Recognition of a GFA family protein by a nanobody

The site on this GFA family protein from Halieaceae posed a mixed chemical problem. Its strands and loops placed hydrophobic side chains beside charged ones, so a binder had to cover the former without leaving the latter short of polar partners. The structures and the effects of edits came from computation, not experiment.

Target sequence: MDGIGGFATGHCACGDISYRMLSPPMIVHCCHCSWCQRETGSAFAVNALIERDRLEIDSSPVETTRRPSASGQGQTVHSCPRCRTVLWSHYNYAGIGAKIAFVRAGTLDDPGLAPPDVHIFTSTKQSWLPLPGNSLAYPE

Starting nanobody sequence: EVQLVESGGGVVQPGGSLRLSCVASRILSSMILMAWYRQTPGNQRDWLATITINGVKYYADSVKGRFTVSRDNAKNTVYLQMNSLRPEDTALYYCRDDYLDYWGQGTLVTVSS

A model of the two together, with the target as the first chain:
């Protein structure tokens, strides 16, 4: 396993599914869109974006579910079949396909390793949630 | 929303070079996944290259070794350096923010001898 010196590990709530990030993420997003709020039941979703070939899943099966997306191309969500924790998702980009994984940062064993670099869709951010004063933020 | 403006197109002889630029304006974009496409009349847009915000680059086989994608985050700009141009590279070239699904207006490249 060449990932022994990797960046981080994570697991679902029940522990059946674990994974390893072999490198730091390319960027960490905090998405404030209403879709992410509804999906998580929270104010936002934090995703650590990494190349899929740098994300190793330990050998338990994951459940896949296709979800709609704004582009109409859909997204695929990977979750634990027992506890339903969402572990990562991806979109089907026309050029690069599913090569970028969106790892749900809250499933990291140490979520403090992936603080957001950028906040997106802040036009629907909950007003009661202030961002740090130096945050890189985009309304969409 | 992001508006994308391509520039740098023009007429060039076979074997020549052009550098295309794509500037994100109006609404700031993180420009996480920026891509170049091209289109000839009657055909679908063909993907050429993608650059991530971290500078990781992906290329279609048809342009590997001839085209180079790059970015300048301080200027919200991505570039496509096109070398060893051929008549079949004649097309309307588009910049796209693949993450947010925004397209530019396109810039025409004509390679003729």
């Amino acid at each position: 396993m060449d990932g022994i010196g990797g960046f981080a590990t994570g697991h679902c709530a029940c522990g059946d599914i674990s994974y390893r990030m072999l490198s730091p993420p390319m960027i960490v997003h905090c998405c404030h869109c209403s879709w992410c709020q509804r999906e998580t039941g929270s104010a936002f979703a934090v995703n650590a974006l990494i190349e899929r070939d740098r994300l190793e899943i330990d050998s338990s099966p994951v459940e896949t579910t296709r979800r709609p997306s704004a582009s109409g191309q859909g997204q695929t969500v990977h979750s634990c079949p027992r506890c339903r924790t969402v572990l990562w998702s991806h979109y089907n980009y026309a050029g690069i396909g599913a090569k970028i994984a969106f790892v749900r940062a809250g499933t990291l064993d140490d979520p403090g390793l992936a603080p957001p670099d950028v906040h997106i869709f802040t036009s629907t951010k909950q007003s009661w949630l202030p961002l740090p004063g130096n945050s890189l933020a985009y309304p969409e | 929303e992001v508006q994308l403006v391509e520039s740098g197109g023009g007429v060039v002889q076979p074997g020549g070079s052009l550098r295309l630029s794509c500037v994100a304006s109006r609404i700031l974009s993180s420009m996480i996944l920026m891509a170049w496409y091209r289109q000839t009349p009657g055909n679908q847009r063909d993907w050429l290259a993608t650059i991530t915000i971290n500078g990781v680059k992906y290329y279609a086989d048809s342009v590997k070794g001839r085209f180079t994608v790059s970015r300048d985050n301080a200027k919200n700009t991505v570039y496509l350096q096109m070398n060893s141009l051929r008549p079949e590279d004649t097309a309307l070239y588009y910049c796209r923010d693949d993450y947010l699904d925004y397209w530019g207006q396109g810039t025409l490249v004509t390679v003729s001898s």

Residues are numbered sequentially along each chain, not by an antibody scheme. Each trial was made on the best design so far and compared with it.

The first trial combined S30->R in CDR1 with T52->S in CDR2. The serine had rested on target Y138 and the threonine on target M26. Predicted binding was greatly diminished. The mutant found no reliable orientation on the target, so neither edit could be singled out, and both were dropped.

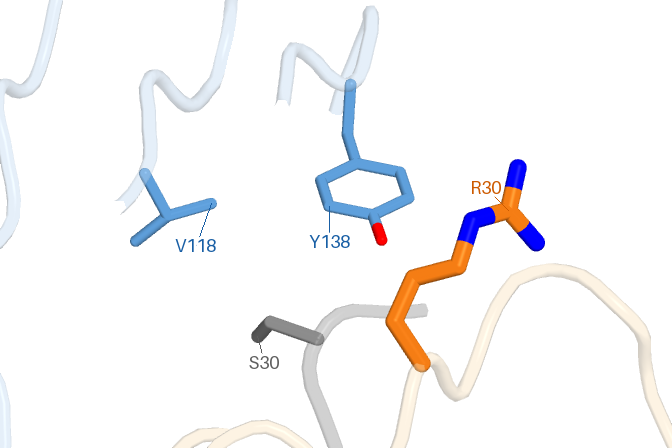
S30->R is shown with target V118 and Y138, with the old side chain gray, the new one orange and target residues blue, as in all close-ups. The close-ups each come from a single predicted structure, whose polar contacts are dashed; the discussion ignores those that don't recur across predictions.

The second trial made L33->Q in CDR1 and I53->L in CDR2. The leucine had lain against target Y93, I96 and I100, and the isoleucine against target I27. The prediction was for a worse binder. Q33 only grazed target I100, while L53 met target M26 and I27. The nanobody shifted, and its Y99 lost a hydrogen bond to target H29. An amide may have suited the hydrophobic patch poorly, although the edits were not separated. Neither was kept.

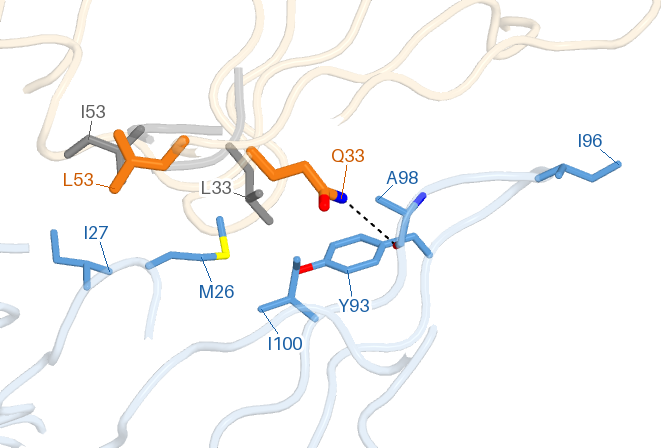
L33->Q and I53->L are shown with target M26, I27, Y93, I96 and I100.

The third trial paired S29->Y with S30->R in CDR1. Both serines had touched target Y138, the first through a backbone hydrogen bond. The computed outcome for engagement of the target was a large improvement, and both edits were carried forward. Y29 had no stable partner, but R30 hydrogen-bonded to the backbone of target M26. Binder L33 also reached M26, and binder T52 gained a hydrogen bond to target E51. The interface seemed to have settled around these two target residues. Since R30 had also featured in the first trial, its effect probably depended on the accompanying edit.

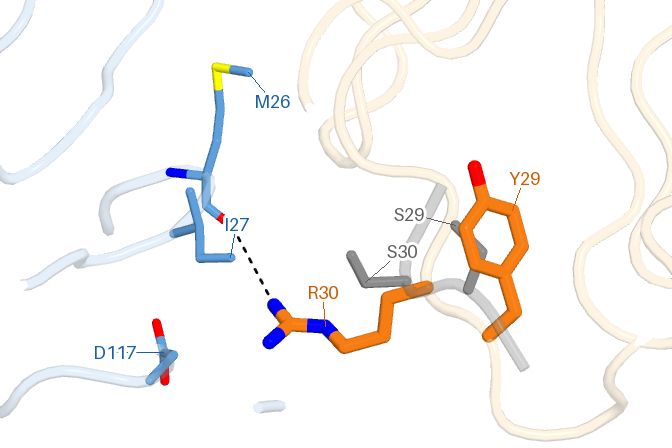
S29->Y and S30->R are shown with target M26, I27 and D117, the old binder laid onto the new pose.

The fourth trial made N54->Q in CDR2, where the asparagine now lay against target E51 and hydrogen-bonded to it. The edit was classed as reducing predicted affinity and was discarded. Glutamine still touched E51 but bonded to the backbone of target P24 instead. Its extra methylene probably carried the amide past the carboxylate.

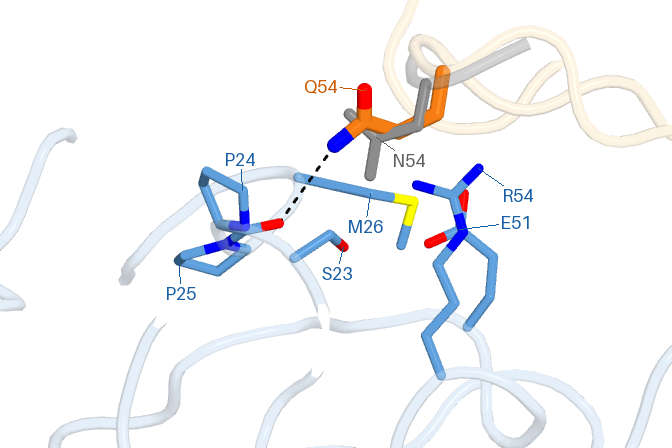
N54->Q is shown with target P24, M26, E51 and R54.

The fifth trial introduced R30->W in CDR1 and T50->W in CDR2. The arginine had bonded to the backbone of target M26, and the threonine had touched target I96. Modelled binding fell sharply, and neither edit survived. W30 lay on target L136, and W50 on target I96, K99 and I100. The nanobody moved, and its L33 lost target M26 and I100. The bulky rings may have displaced better-fitting contacts.

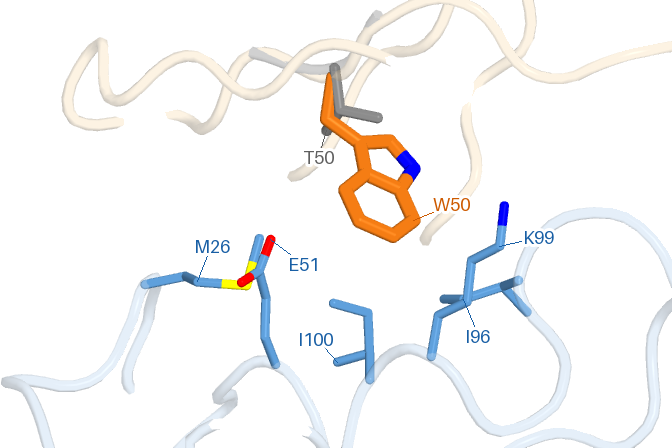
T50->W is shown with target I96, K99 and I100, the old binder laid onto the new pose.

The sixth trial joined Y58->H in CDR2 with D98->S in CDR3. The tyrosine had rested on target K99, while the aspartate had merely brushed target I96. The model indicated a much worse binder, so both were set aside. H58 kept K99 and S98 grazed target Y93, but binder framework residue W47 lost target I96. These modest changes did not readily explain so large an effect.

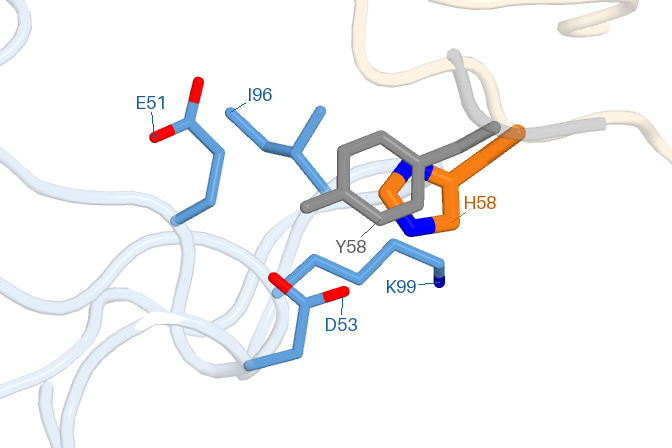
Y58->H is shown with target E51, D53, I96 and K99.

The seventh trial made N54->H, replacing the CDR2 asparagine that bonded to target E51. The predicted result was an improvement, and the edit was retained. Histidine hydrogen-bonded to target E51, R54 and the backbone of P24, and lay against target M26. Unlike glutamine, it added partners without giving up the bond to E51, plausibly because its flat ring can both donate and accept hydrogen bonds.

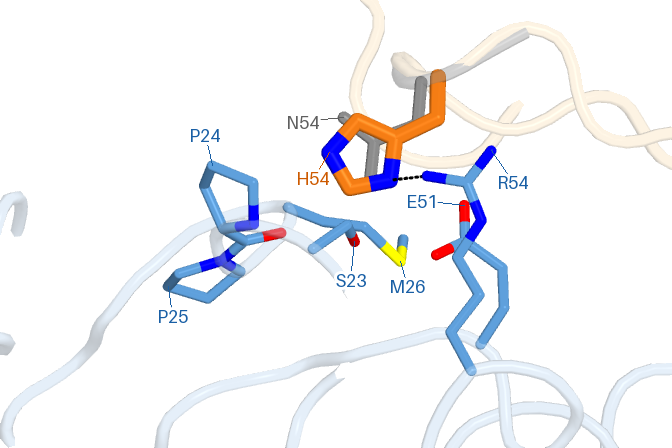
N54->H is shown with target P24, M26, E51 and R54.

The eighth trial made L28->I and I32->P in CDR1. The leucine had by then no persistent contact, and the isoleucine covered target M26 and I27. The pair enhanced computed affinity and was carried forward. I28 reached target L136, and P32 kept both existing partners. Nearby, binder Y29 met target I27, binder R30 formed a salt bridge with target D117, and binder L33 regained target Y93. Proline restricts the backbone and may have organized the loop, though neither edit was tried alone.

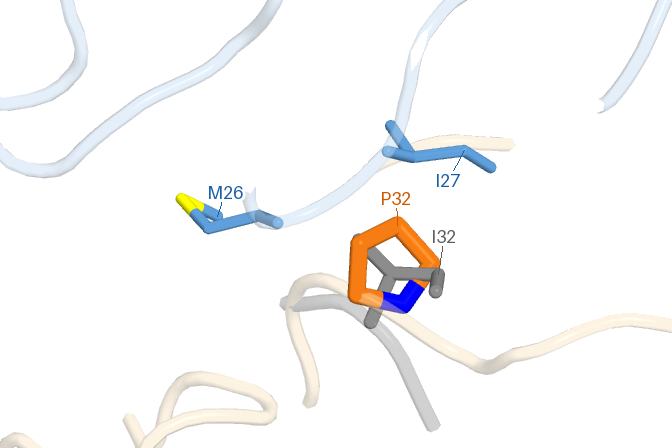
I32->P is shown with target M26 and I27.

The ninth trial combined P32->D in CDR1 with Y99->A in CDR3. The proline had covered target M26 and I27, and the tyrosine had touched target I27, H29 and L49, hydrogen-bonding to H29. Binding was predicted to weaken greatly, and both edits were rejected. D32 kept its neighbors, but A99 offered only a backbone hydrogen bond to H29, and binder Y29 and L33 each lost a contact. Removing the ring and setting a charge against hydrophobic residues could each have been costly.

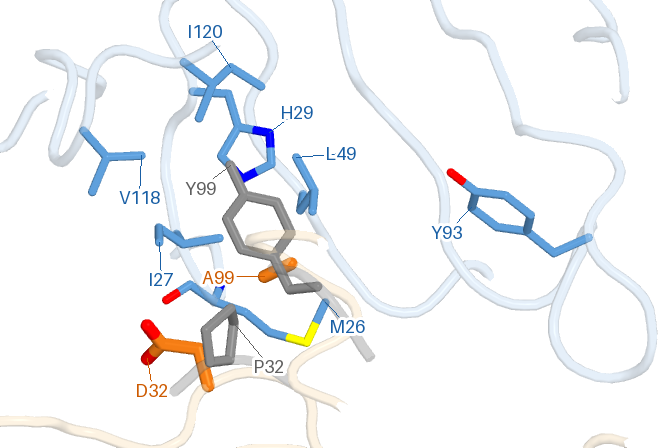
P32->D and Y99->A are shown with target M26, I27, H29 and L49.

The tenth trial made I28->N at the CDR1 residue resting on target L136. The change was predicted to be roughly neutral, and I28 stayed. Asparagine scarcely reached L136, suggesting that this contact mattered little and that proline had supplied more of the eighth trial's gain.

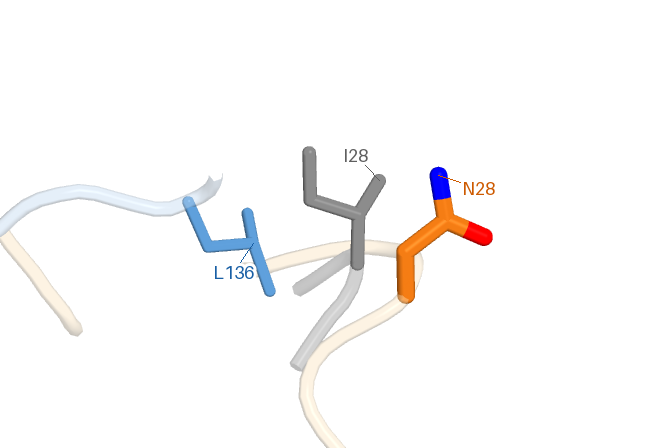
I28->N is shown with target L136.

The eleventh trial made L33->E in CDR1 and Y58->F in CDR2. The leucine had touched target M26, Y93 and I100, and the tyrosine target I96 and K99. The computed outcome was a large loss, and neither was adopted. F58 kept both partners, whereas E33 touched only target I96, and binder framework residue Y37 lost target A94. A carboxylate in the hydrophobic patch was the likelier cause, though the missing hydroxyl could have contributed.

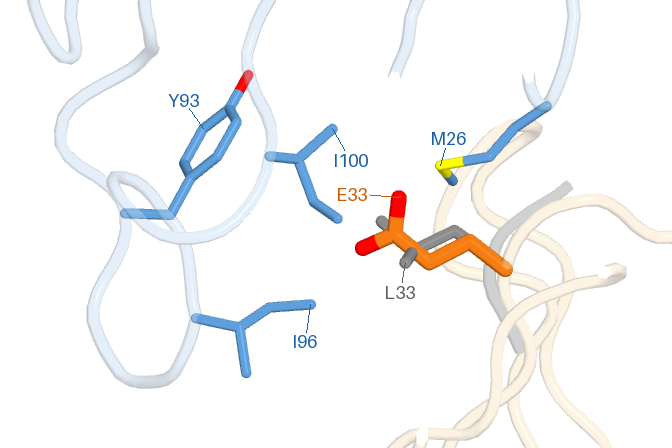
L33->E is shown with target M26, Y93, I96 and I100.

The twelfth trial made Y58->K alone, removing the CDR2 ring that lay on target I96 and K99. The edit strongly reduced predicted affinity and was dropped. Lysine only skimmed target G95 and I96, while binder W47 lost I96 and binder H54 lost its bond to target R54. A flexible cation probably replaced the ring's surface poorly and may have been repelled by K99.

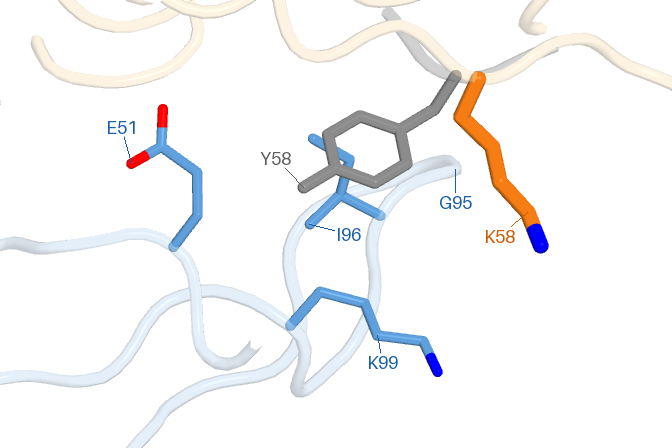
Y58->K is shown with target G95, I96 and K99.

The thirteenth trial made T52->F in CDR2. The threonine had touched target M26 and E51 and hydrogen-bonded to the latter. Modelled binding was much diminished, so threonine remained. Phenylalanine additionally reached target I96, K99 and I100 but could not supply the hydrogen bond. Binder L33, Y37 and W47 each lost a contact, suggesting that the ring crowded the interface.

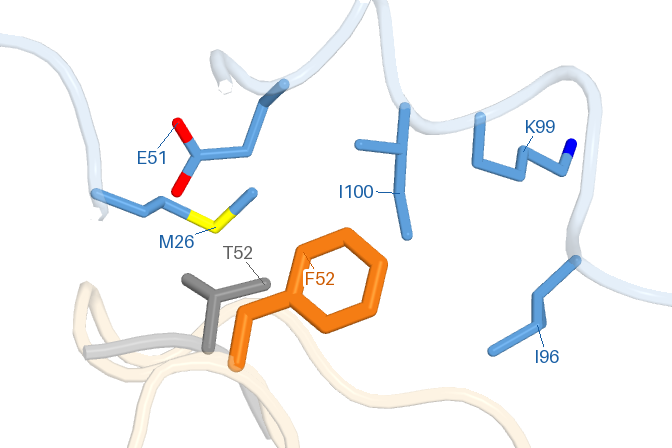
T52->F is shown with target M26, E51, I96, K99 and I100.

The fourteenth trial made L33->A, shortening the CDR1 side chain that met target M26, Y93 and I100. A worse binder was predicted, and leucine was kept. Alanine hardly touched M26, and binder Y37 lost target A94. Together with the glutamine and glutamate variants, this suggested that the patch needed a side chain both nonpolar and long enough to fill it.

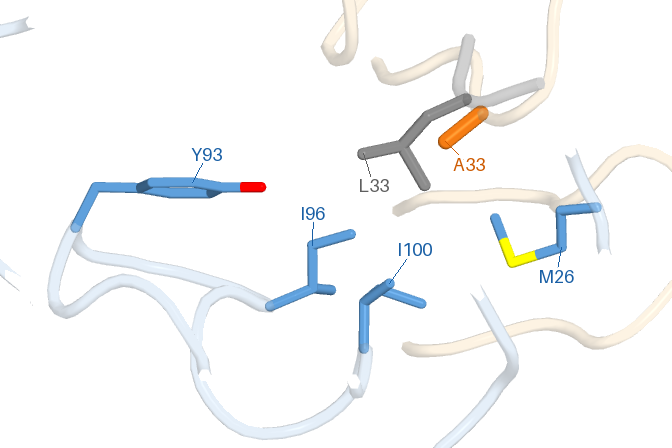
L33->A is shown with target M26, Y93, I96 and I100.

The fifteenth trial made I28->R and P32->M in CDR1. The isoleucine had touched target L136, and the proline target M26 and I27. Predicted engagement suffered a large loss, and both edits were discarded. R28 found no lasting partner, while M32 kept the proline's contacts. Despite some gains elsewhere, binder Y29 lost target I27, binder L33 lost target Y93, and binder R30 lost its salt bridge. These contacts had arrived with proline, consistent with a role in shaping the loop, although R28 may have shared responsibility.

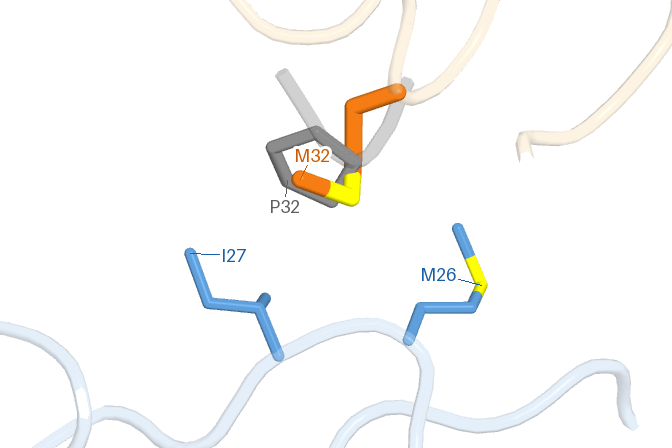
P32->M is shown with target M26 and I27.

The best design overall came from the eighth trial and carried L28->I, S29->Y, S30->R, I32->P and N54->H. It was predicted to bind far better than the starting nanobody, with a confidently modelled interface.

Final nanobody sequence: EVQLVESGGGVVQPGGSLRLSCVASRIIYRMPLMAWYRQTPGNQRDWLATITIHGVKYYADSVKGRFTVSRDNAKNTVYLQMNSLRPEDTALYYCRDDYLDYWGQGTLVTVSS

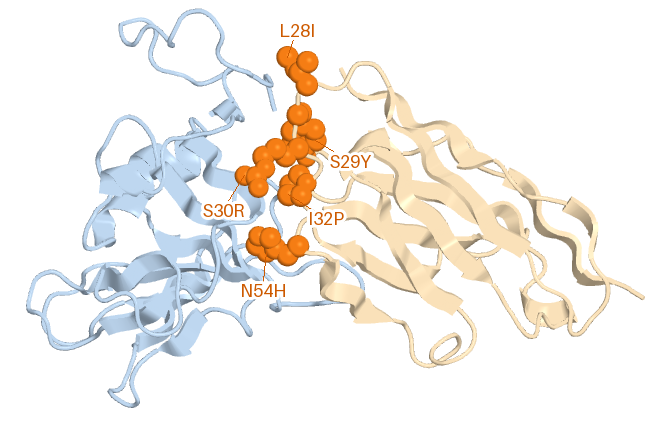
The whole final complex is shown with the target pale blue, the binder pale orange and the side chains that differ from the start as orange spheres.

The predictions favored fitted nonpolar cover of target M26, I27, Y93 and I100, supplied by binder L33 and, probably with a loop-shaping role, P32. They favored keeping aromatic binder residues Y58 against target I96 and K99, and Y99 against target I27, H29 and L49. The preferred polar partners were a small hydroxyl-bearing residue at binder position 52 for target E51, histidine at 54 for target E51 and R54, and arginine at 30, accompanied by Y29, for target D117 and the M26 backbone. Binder position 28 tolerated asparagine. The changes to avoid, several seen only in pairs, were polar or shortened side chains at binder position 33, loss of P32 or either tyrosine at 58 and 99, and bulky rings at 50 or 52, whose extra contacts came at the expense of their neighbors'.